Designing a minibinder for an ISAs1 family transposase

The binder covers a largely hydrophobic surface where several helices meet a stretch of beta sheet, with polar and charged residues around the rim. This surface belongs to an ISAs1 family transposase from Leptolyngbyaceae, and the sequence used may be one domain of that protein. All structures and binding changes here are computed predictions, unconfirmed by measurement.

Target sequence: MNLIEALQTVPDYRHARGKRHPLWIILVFIVMGNLAGYRGNRPLEEFAQRYGSEVADLLQIDLDAVPSFSTFRRAHIGLDFAALSDAFVQWMRQYLTVDEDVYAIDGKRIRQPITDDDGKTRFVGLVSVFAQAQGITVDLAALTPTDNSELKVVQYLLEKLHLSGVAFSLDALHAQKKNTVAHC

Starting binder, 71 residues: FSEAEVMSVARVALLAVPENLYYIPTGGDDDDEEEEEDPNSVWAKQKRRAYRLFIEILKEELEEEKKEKNQ

Modelled complex:
């Protein structure tokens, strides 16, 4: 499964009427714009206007128009970020050979938790699982307010990976809990 | 591409997208203002590297799929 196919697994939040661009194209613009440092709906529109032809060439498609500010704003409101996270994880895992190793769990929190207008926080960070001897990340999970305990996220990752026979450590997010070890 | 490079792209993209996707304020005139970011920070450098790798990996995957289709 290539990256475009993975992005196509993300559910389209939009009604069928009036869709100009497939969701996966919008997602490519969002990802590339954010990685290029364009933060916000209007900066994303600027990215699309500046680099739309390059993105179209990259994707080997014909774009009559680039996504607008309104398109990015609606994506911000309607996108299932957990589904986007899963798409990237499924894609990256195809390049992994998961072997017996010592696994470390590392988290990175964003500087300001994301809160919508209803006061609900939607995303606070990302938790990574590293295979230390191999020097690779083998899994990722979003840290959300409803599952905001790093321990709940760790339990989820351990079950997902079926890592019953390996050792791992916790650090960065909750330094005092690195005694949780899956033994091989 | 190495396994480490692919994982780095996925990790950085998943951290960068929420900063922007969910950070955008609703309806304010200030939503055009970007938070100042040090262009020489480790994070900014990681994003630029991930951007290049994202493009390179996507090109290679699409080129490979195209060859399989055309044979």
């Amino acid at each position: 499964m290539n990256l475009i196919e993975a992005l196509q697994t993300v559910p389209d939040y939009r009604h069928a009427r009036g869709k100009r661009h497939p969701l996966w194209i919008i997602l490519v613009f969002i990802v590339m714009g954010n990685l290029a440092g364009y933060r916000g709906n209007r900066p994303l529109e600027e990215f699309a206007q500046r680099y739309g032809s390059e993105v179209a060439d990259l994707l080997q498609i014909d774009l009559d128009a680039v996504p607008s500010f309104s398109t990015f704003r609606r994506a911000h409101i309607g996108l299932d970020f957990a589904a986007l996270s899963d798409a990237f994880v499924q894609w990256m895992r195809q390049y992994l050979t998961v072997d017996e190793d010592v696994y470390a769990i590392d988290g990175k929190r964003i500087r300001q938790p994301i809160t919508d207008d209803d006061g609900k926080t939607r995303f606070v960070g990302l938790v990574s699982v590293f295979a230390q001897a191999q020097g690779i990340t083998v899994d990722l999970a979003a840290l959300t307010p409803t599952d905001n305990s790093e321990l709940k996220v760790v339990q989820y990752l351990l079950e997902k990976l079926h890592l019953s026979g390996v050792a791992f450590s916790l650090d960065a997010l909750h330094a005092q809990k690195k005694n949780t070890v899956a033994h091989c | 591409f190495s396994e480490a490079e692919v994982m780095s792209v996925a990790r950085v993209a998943l951290l960068a997208v929420p900063e922007n996707l969910y950070y955008i304020p609703t309806g304010g005139d200030d939503d055009d203002e970007e938070e100042e970011e040090d262009p020489n920070s480790v994070w900014a450098k990681q994003k630029r590297r991930a951007y290049r790798l994202f493009i390179e990996i996507l090109k290679e995957e699409l080129e490979e799929e195209k060859k399989e289709k055309n044979q």

The binder has two helices joined by an acidic loop. Helix 1 runs across target W91, M92, F88 and F81 and reaches the sheet, while helix 2 covers target L35, M32, L3 and L58. Every mutation is in the binder, and each mutant is made from and compared with the current lead, the best design so far.

Mutant 1. What happens when R48→F, A50→V and I57→V are made together in helix 2?

Result: The predicted effect is strongly negative. In the lead, R48 grazes target L35, A50 sits against that same leucine, and I57 rests on target W91. The mutant cannot be placed reliably on the target, so its contacts are unknown. A larger side chain at position 50 might crowd L35, but no single mutation can be blamed.

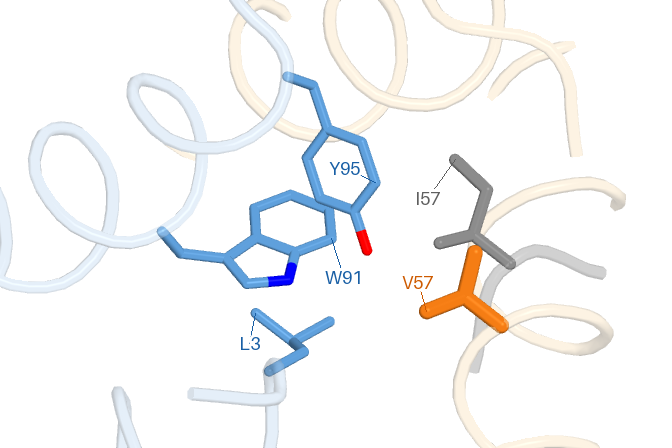
I57→V beside target L3, W91 and Y95, with the old side chain gray, the new one orange and target residues blue. The close-ups each come from a single predicted structure, whose polar contacts are dashed; a bond that most other predictions lack is treated as absent in the text.

Mutant 2. How does the design respond to D32→Q in the loop?

Result: The mutation is predicted to be harmless, though no help. Neither side chain keeps a steady contact with the target, so the lost charge probably has little to act on. The lead stays.

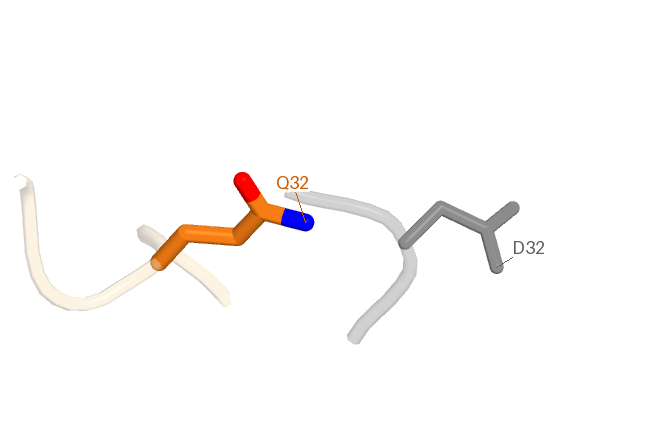
D32→Q, with the old binder overlaid on the new pose and no target residue near enough to draw.

Mutant 3. What does E3→M do at the beginning of helix 1?

Result: Predicted binding is about the same, and the mutation is not kept. E3 lies against target Y95 and L96 and hydrogen-bonds to the backbone of target T97. Methionine cannot make that bond, and instead touches target Y95 and I136. The polar and nonpolar options seem to be worth about the same here.

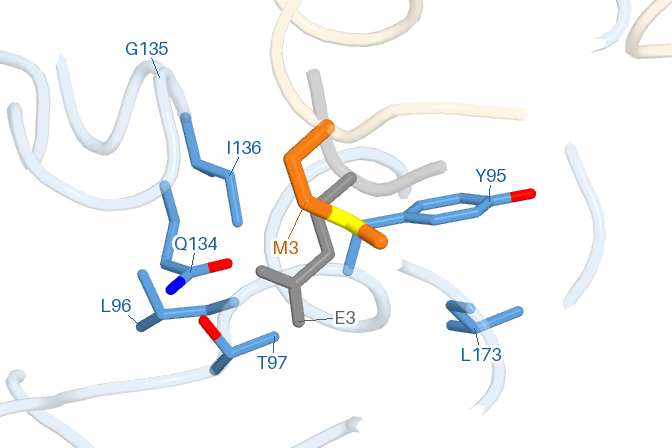
E3→M among target residues including Y95, L96, T97 and I136.

Mutant 4. What follows from combining R48→D, E61→P and K66→E in helix 2?

Result: The set is predicted to impair binding and is dropped. Position 48 still only brushes target L35, and position 66 loses a faint contact with target Q60. The larger change is at E61, which hydrogen-bonds to target W91, Y95 and the backbone of L3. Proline loses these bonds, keeping only its contact with target N2. Nearby, binder L62 leaves target I4 and L59, and binder E65 loses its hydrogen bond to N2. Since proline disrupts helices, it is the likeliest cause, although it is not tested alone.

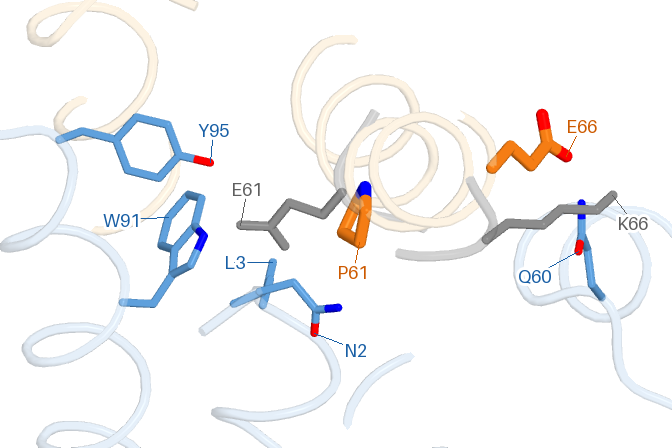
E61→P and K66→E with target N2, L3, Q60, W91 and Y95.

Mutant 5. What is the effect of an aromatic ring in the loop, D31→Y?

Result: The predicted effect is neutral, and the lead stands. Like the aspartate it replaces, the tyrosine finds no lasting partner on the target. A large ring presumably adds little unless it has a surface to settle on.

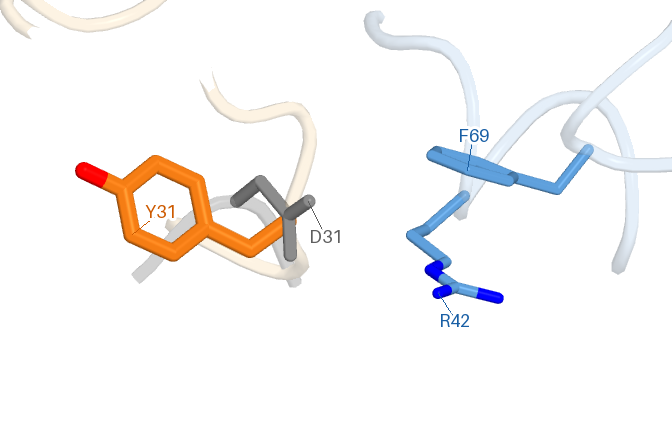
D31→Y with target R42 and F69.

Mutant 6. How does A4→E in helix 1 fare?

Result: No real change in binding is predicted, so alanine stays. A4 only skims target I136, and glutamate makes no steady contact. The position appears exposed enough to leave a charge in water.

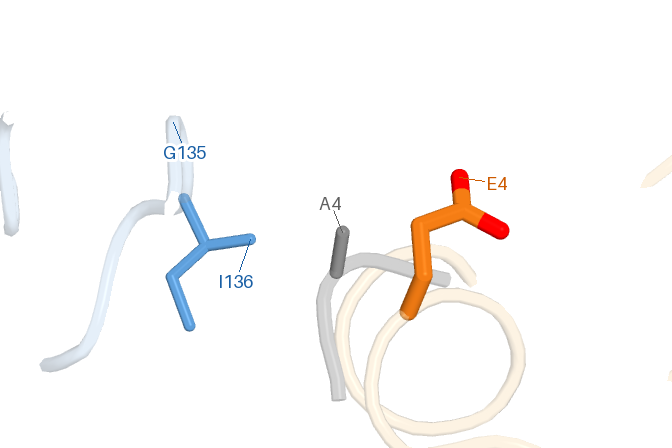
A4→E near target G135 and I136.

Mutant 7. Binder K47 lies in helix 2, near target R39. What does the charge reversal K47→E do?

Result: It is predicted to be harmful and is not kept. Lysine lies against target L35, despite the like charge of R39 nearby. Glutamate forms a salt bridge with R39 but loses the L35 contact. The long hydrocarbon stem of lysine may be worth more than an ion pair at the rim, where water weakens electrostatic attraction.

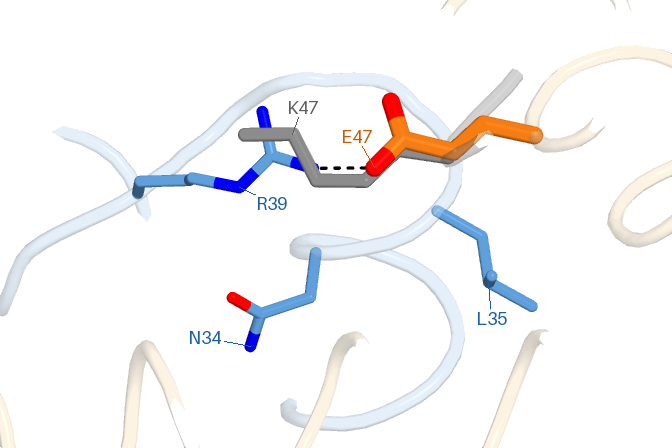
K47→E with target N34, L35 and R39.

Mutant 8. What comes of E19→V, toward the far end of helix 1?

Result: The swap is predicted to leave binding much as it is, and the lead is unchanged. Both side chains touch target I110. Binder L21, Y22 and Y23 pick up contacts with target F81, V124 and I114 respectively, to no net benefit. The charge at position 19 seems dispensable.

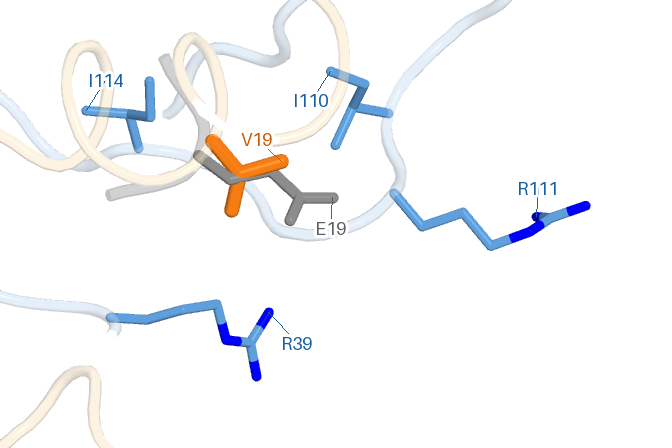
E19→V with target R39, I110, R111 and I114.

Mutant 9. What does I24→L do where the loop begins?

Result: The predicted effect is negligible, so isoleucine remains. I24 has no steady partner, whereas leucine reaches target G40 and N41. Binder L21 also takes over from Y22 against target I114. The added contact is with a polar target loop, which may offer leucine little hydrophobic burial.

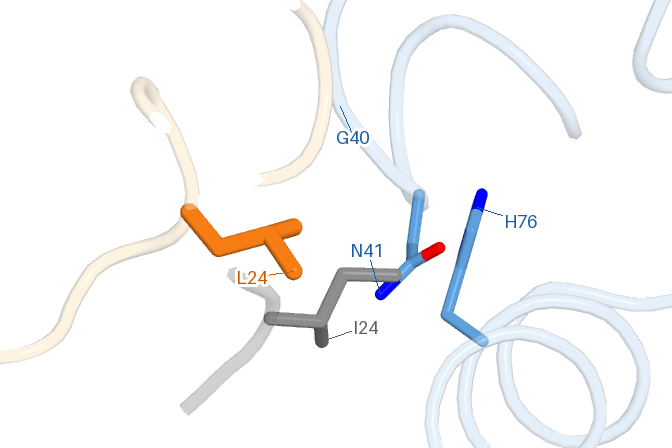
I24→L with target G40, N41 and H76.

Mutant 10. How does R11→Y, in the middle of helix 1, affect the design?

Result: It is predicted to be neither helpful nor harmful, and is not adopted. R11 forms a salt bridge with target D106 and a hydrogen bond to target S128. Tyrosine gives up both and leans on target L140. This part of the sheet offers both polar and nonpolar partners, and one may compensate for the other.

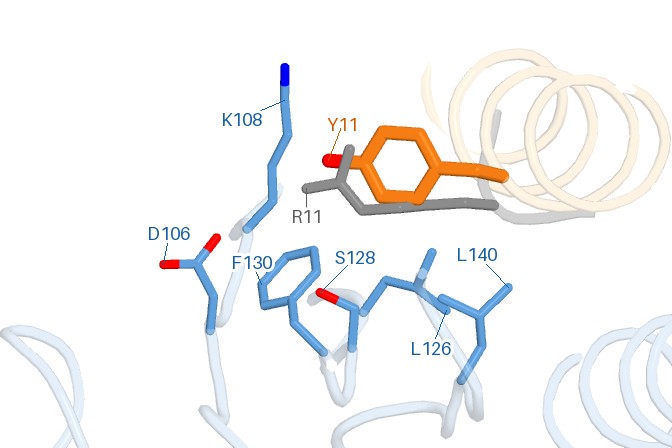
R11→Y beside target residues including D106, S128 and L140.

Mutant 11. What about Y22→F at the end of helix 1, with I24→L and E35→L in the loop?

Result: Predicted binding holds level, and the lead does not change. Y22 touches target F81 and I114, while phenylalanine touches target I110 and I114, so the hydroxyl does not look essential. L24 finds no steady contact this time, and L35 on the binder loses the glutamate's faint contact with target R39.

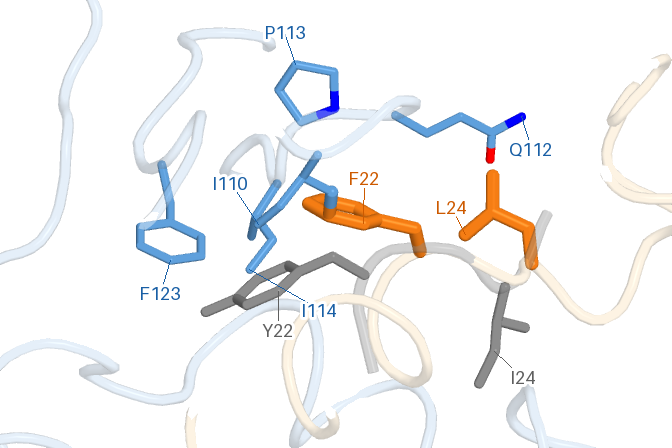
Y22→F and I24→L near target I110, I114 and F123, with the old binder overlaid on the new pose.

Mutant 12. What happens with A16→H and P18→W in helix 1, plus D32→Y in the loop?

Result: Together they are predicted to make little difference, and none is carried forward. Histidine makes fuller contact with target N34 than alanine does. Tryptophan keeps proline's partners, target F81 and F123, and adds target L157, while Y32 hydrogen-bonds to target R39. However, the pose shifts, and binder M7 and L15 lose target T137 and L126 respectively. Gains and losses may cancel.

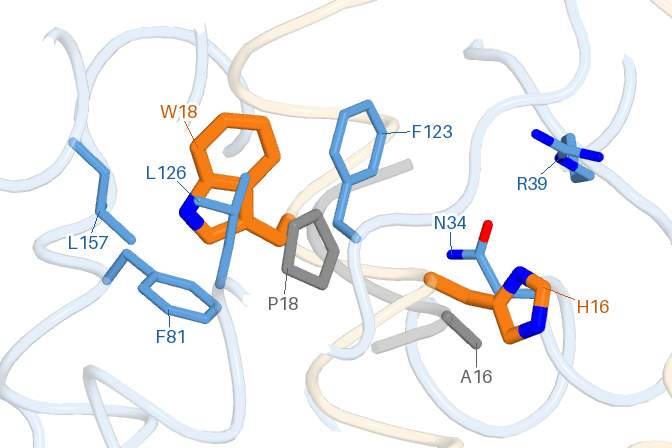
P18→W and A16→H with target residues including N34, F81, F123 and L157, the old binder overlaid on the new pose.

Mutant 13. What does P18→L do on its own?

Result: The mutation is predicted to improve binding, and this mutant becomes the current lead. Proline touches target F81 and F123. Leucine keeps F81 and, in place of F123, reaches target I110, V124, G125 and A142, filling a nonpolar hollow between helix and sheet. Binder E19 also pairs with target R39, but that salt bridge appears in several neutral mutants too. Removing a proline may steady the helix, yet the tryptophan mutant also removes it without a net gain. Leucine's fit is therefore the more plausible explanation, though the other mutations accompanying tryptophan blur the comparison.

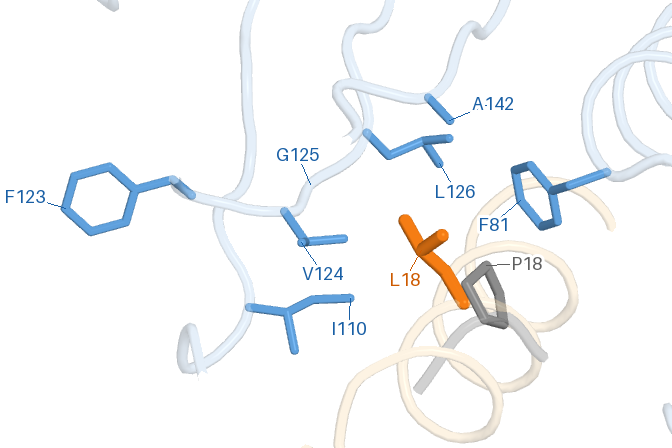
P18→L among target residues including F81, I110, V124, G125 and A142.

Mutant 14. How does the new lead take L14→V, one helical turn away?

Result: The predicted effect is negative, so leucine is retained. L14 nestles among target F81, L84, S85, F88 and L140. Valine keeps most of these and touches target L126, but no longer reaches L84. Being shorter, it probably fills the pocket less well, and its beta branching is less suited to a helix.

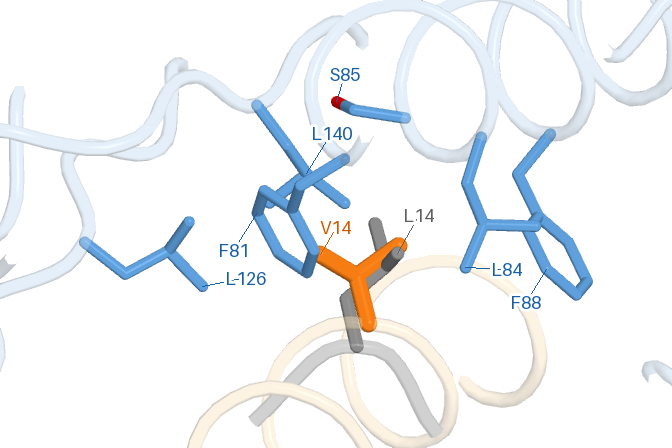
L14→V with target F81, L84, S85, F88, L126 and L140.

Mutant 15. What is the combined effect of E3→A in helix 1, D31→N in the loop and I57→V in helix 2?

Result: The combination is predicted to be helpful, and all three mutations enter the lead. In the previous lead, E3 touches target L96 and I136, whereas alanine only brushes target Y95 and I136. Position 31 loses a contact with target N41, and valine rests on target W91 as isoleucine does. These contacts do not explain the gain, and no one mutation can take the credit. Because I57→V is tolerated here, the failure of mutant 1 more likely involves R48→F or A50→V.

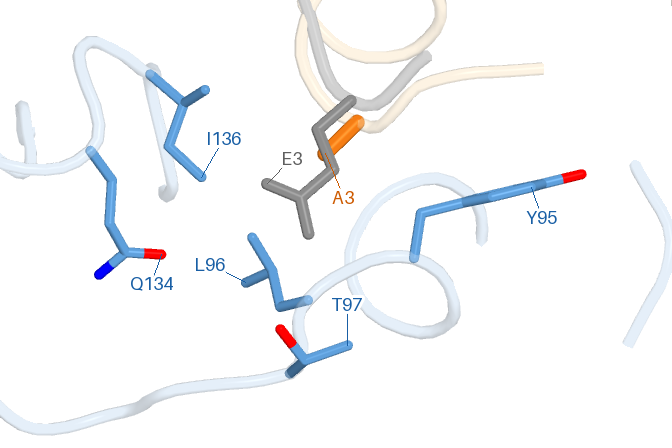
E3→A near target residues including Y95, L96 and I136.

Mutant 16. What does F1→P do at the binder's N terminus?

Result: The predicted effect is positive, and proline is carried forward. Phenylalanine just grazes target Y95, and proline has no steady contact. Farther along, binder L15 and L18 gain contact with target I110, and binder I24 with target G40. Proline is easily accommodated just ahead of a helix, but the local contacts do not account for the improvement.

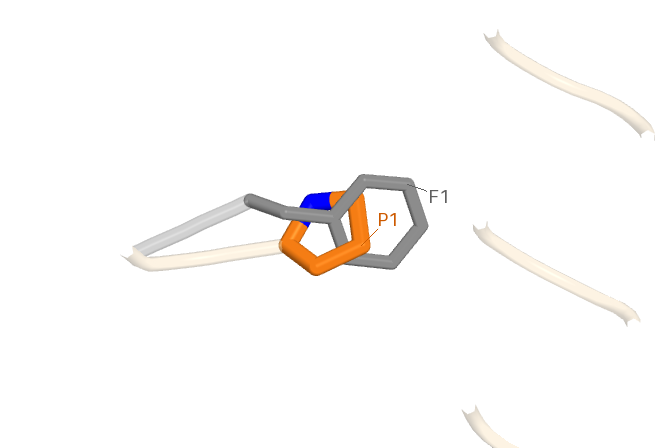
F1→P, with no target residue close enough to draw.

Mutant 16 is the best design overall. It carries F1→P, E3→A, P18→L, D31→N and I57→V, is predicted to bind far better than the starting binder, and has a confidently modelled interface.

Final binder: PSAAEVMSVARVALLAVLENLYYIPTGGDDNDEEEEEDPNSVWAKQKRRAYRLFIEVLKEELEEEKKEKNQ

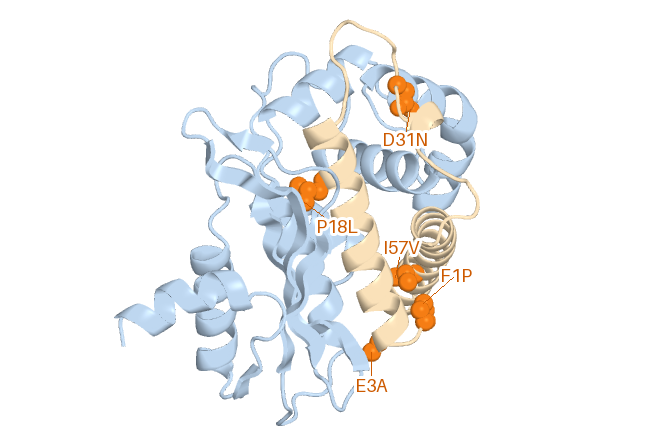
The final complex, with the target pale blue, the binder pale orange and side chains that differ from the start as orange spheres.

For this target, the predictions favor a continuous nonpolar face on helix 1. Binder V6, M7 and A10 cover the region around target M92, and V17 meets target I30, V31 and F81. The clearest preferences are for leucine at position 14, in the pocket by target L84 and F88, and leucine at 18, between target F81 and the sheet. On helix 2, binder Y51, F54, I55, L58 and L62, none of them varied here, supply aromatic and aliphatic cover from target L35 and M32 across to L3 and I4.

At the rim, the predictions favor keeping lysine at 47 against target L35, and probably glutamate at 61 for its hydrogen bonds to target W91, Y95 and L3. Binder positions 3, 4, 11, 19 and 22 and the tested loop positions tolerate change, and a new salt bridge to target R39 brings no reliable predicted gain. The changes to avoid are shortening L14 to valine and reversing the charge of K47. Less certainly, since they are tested only in combinations, the predictions also argue against proline within helix 2 and against pairing phenylalanine at 48 with valine at 50.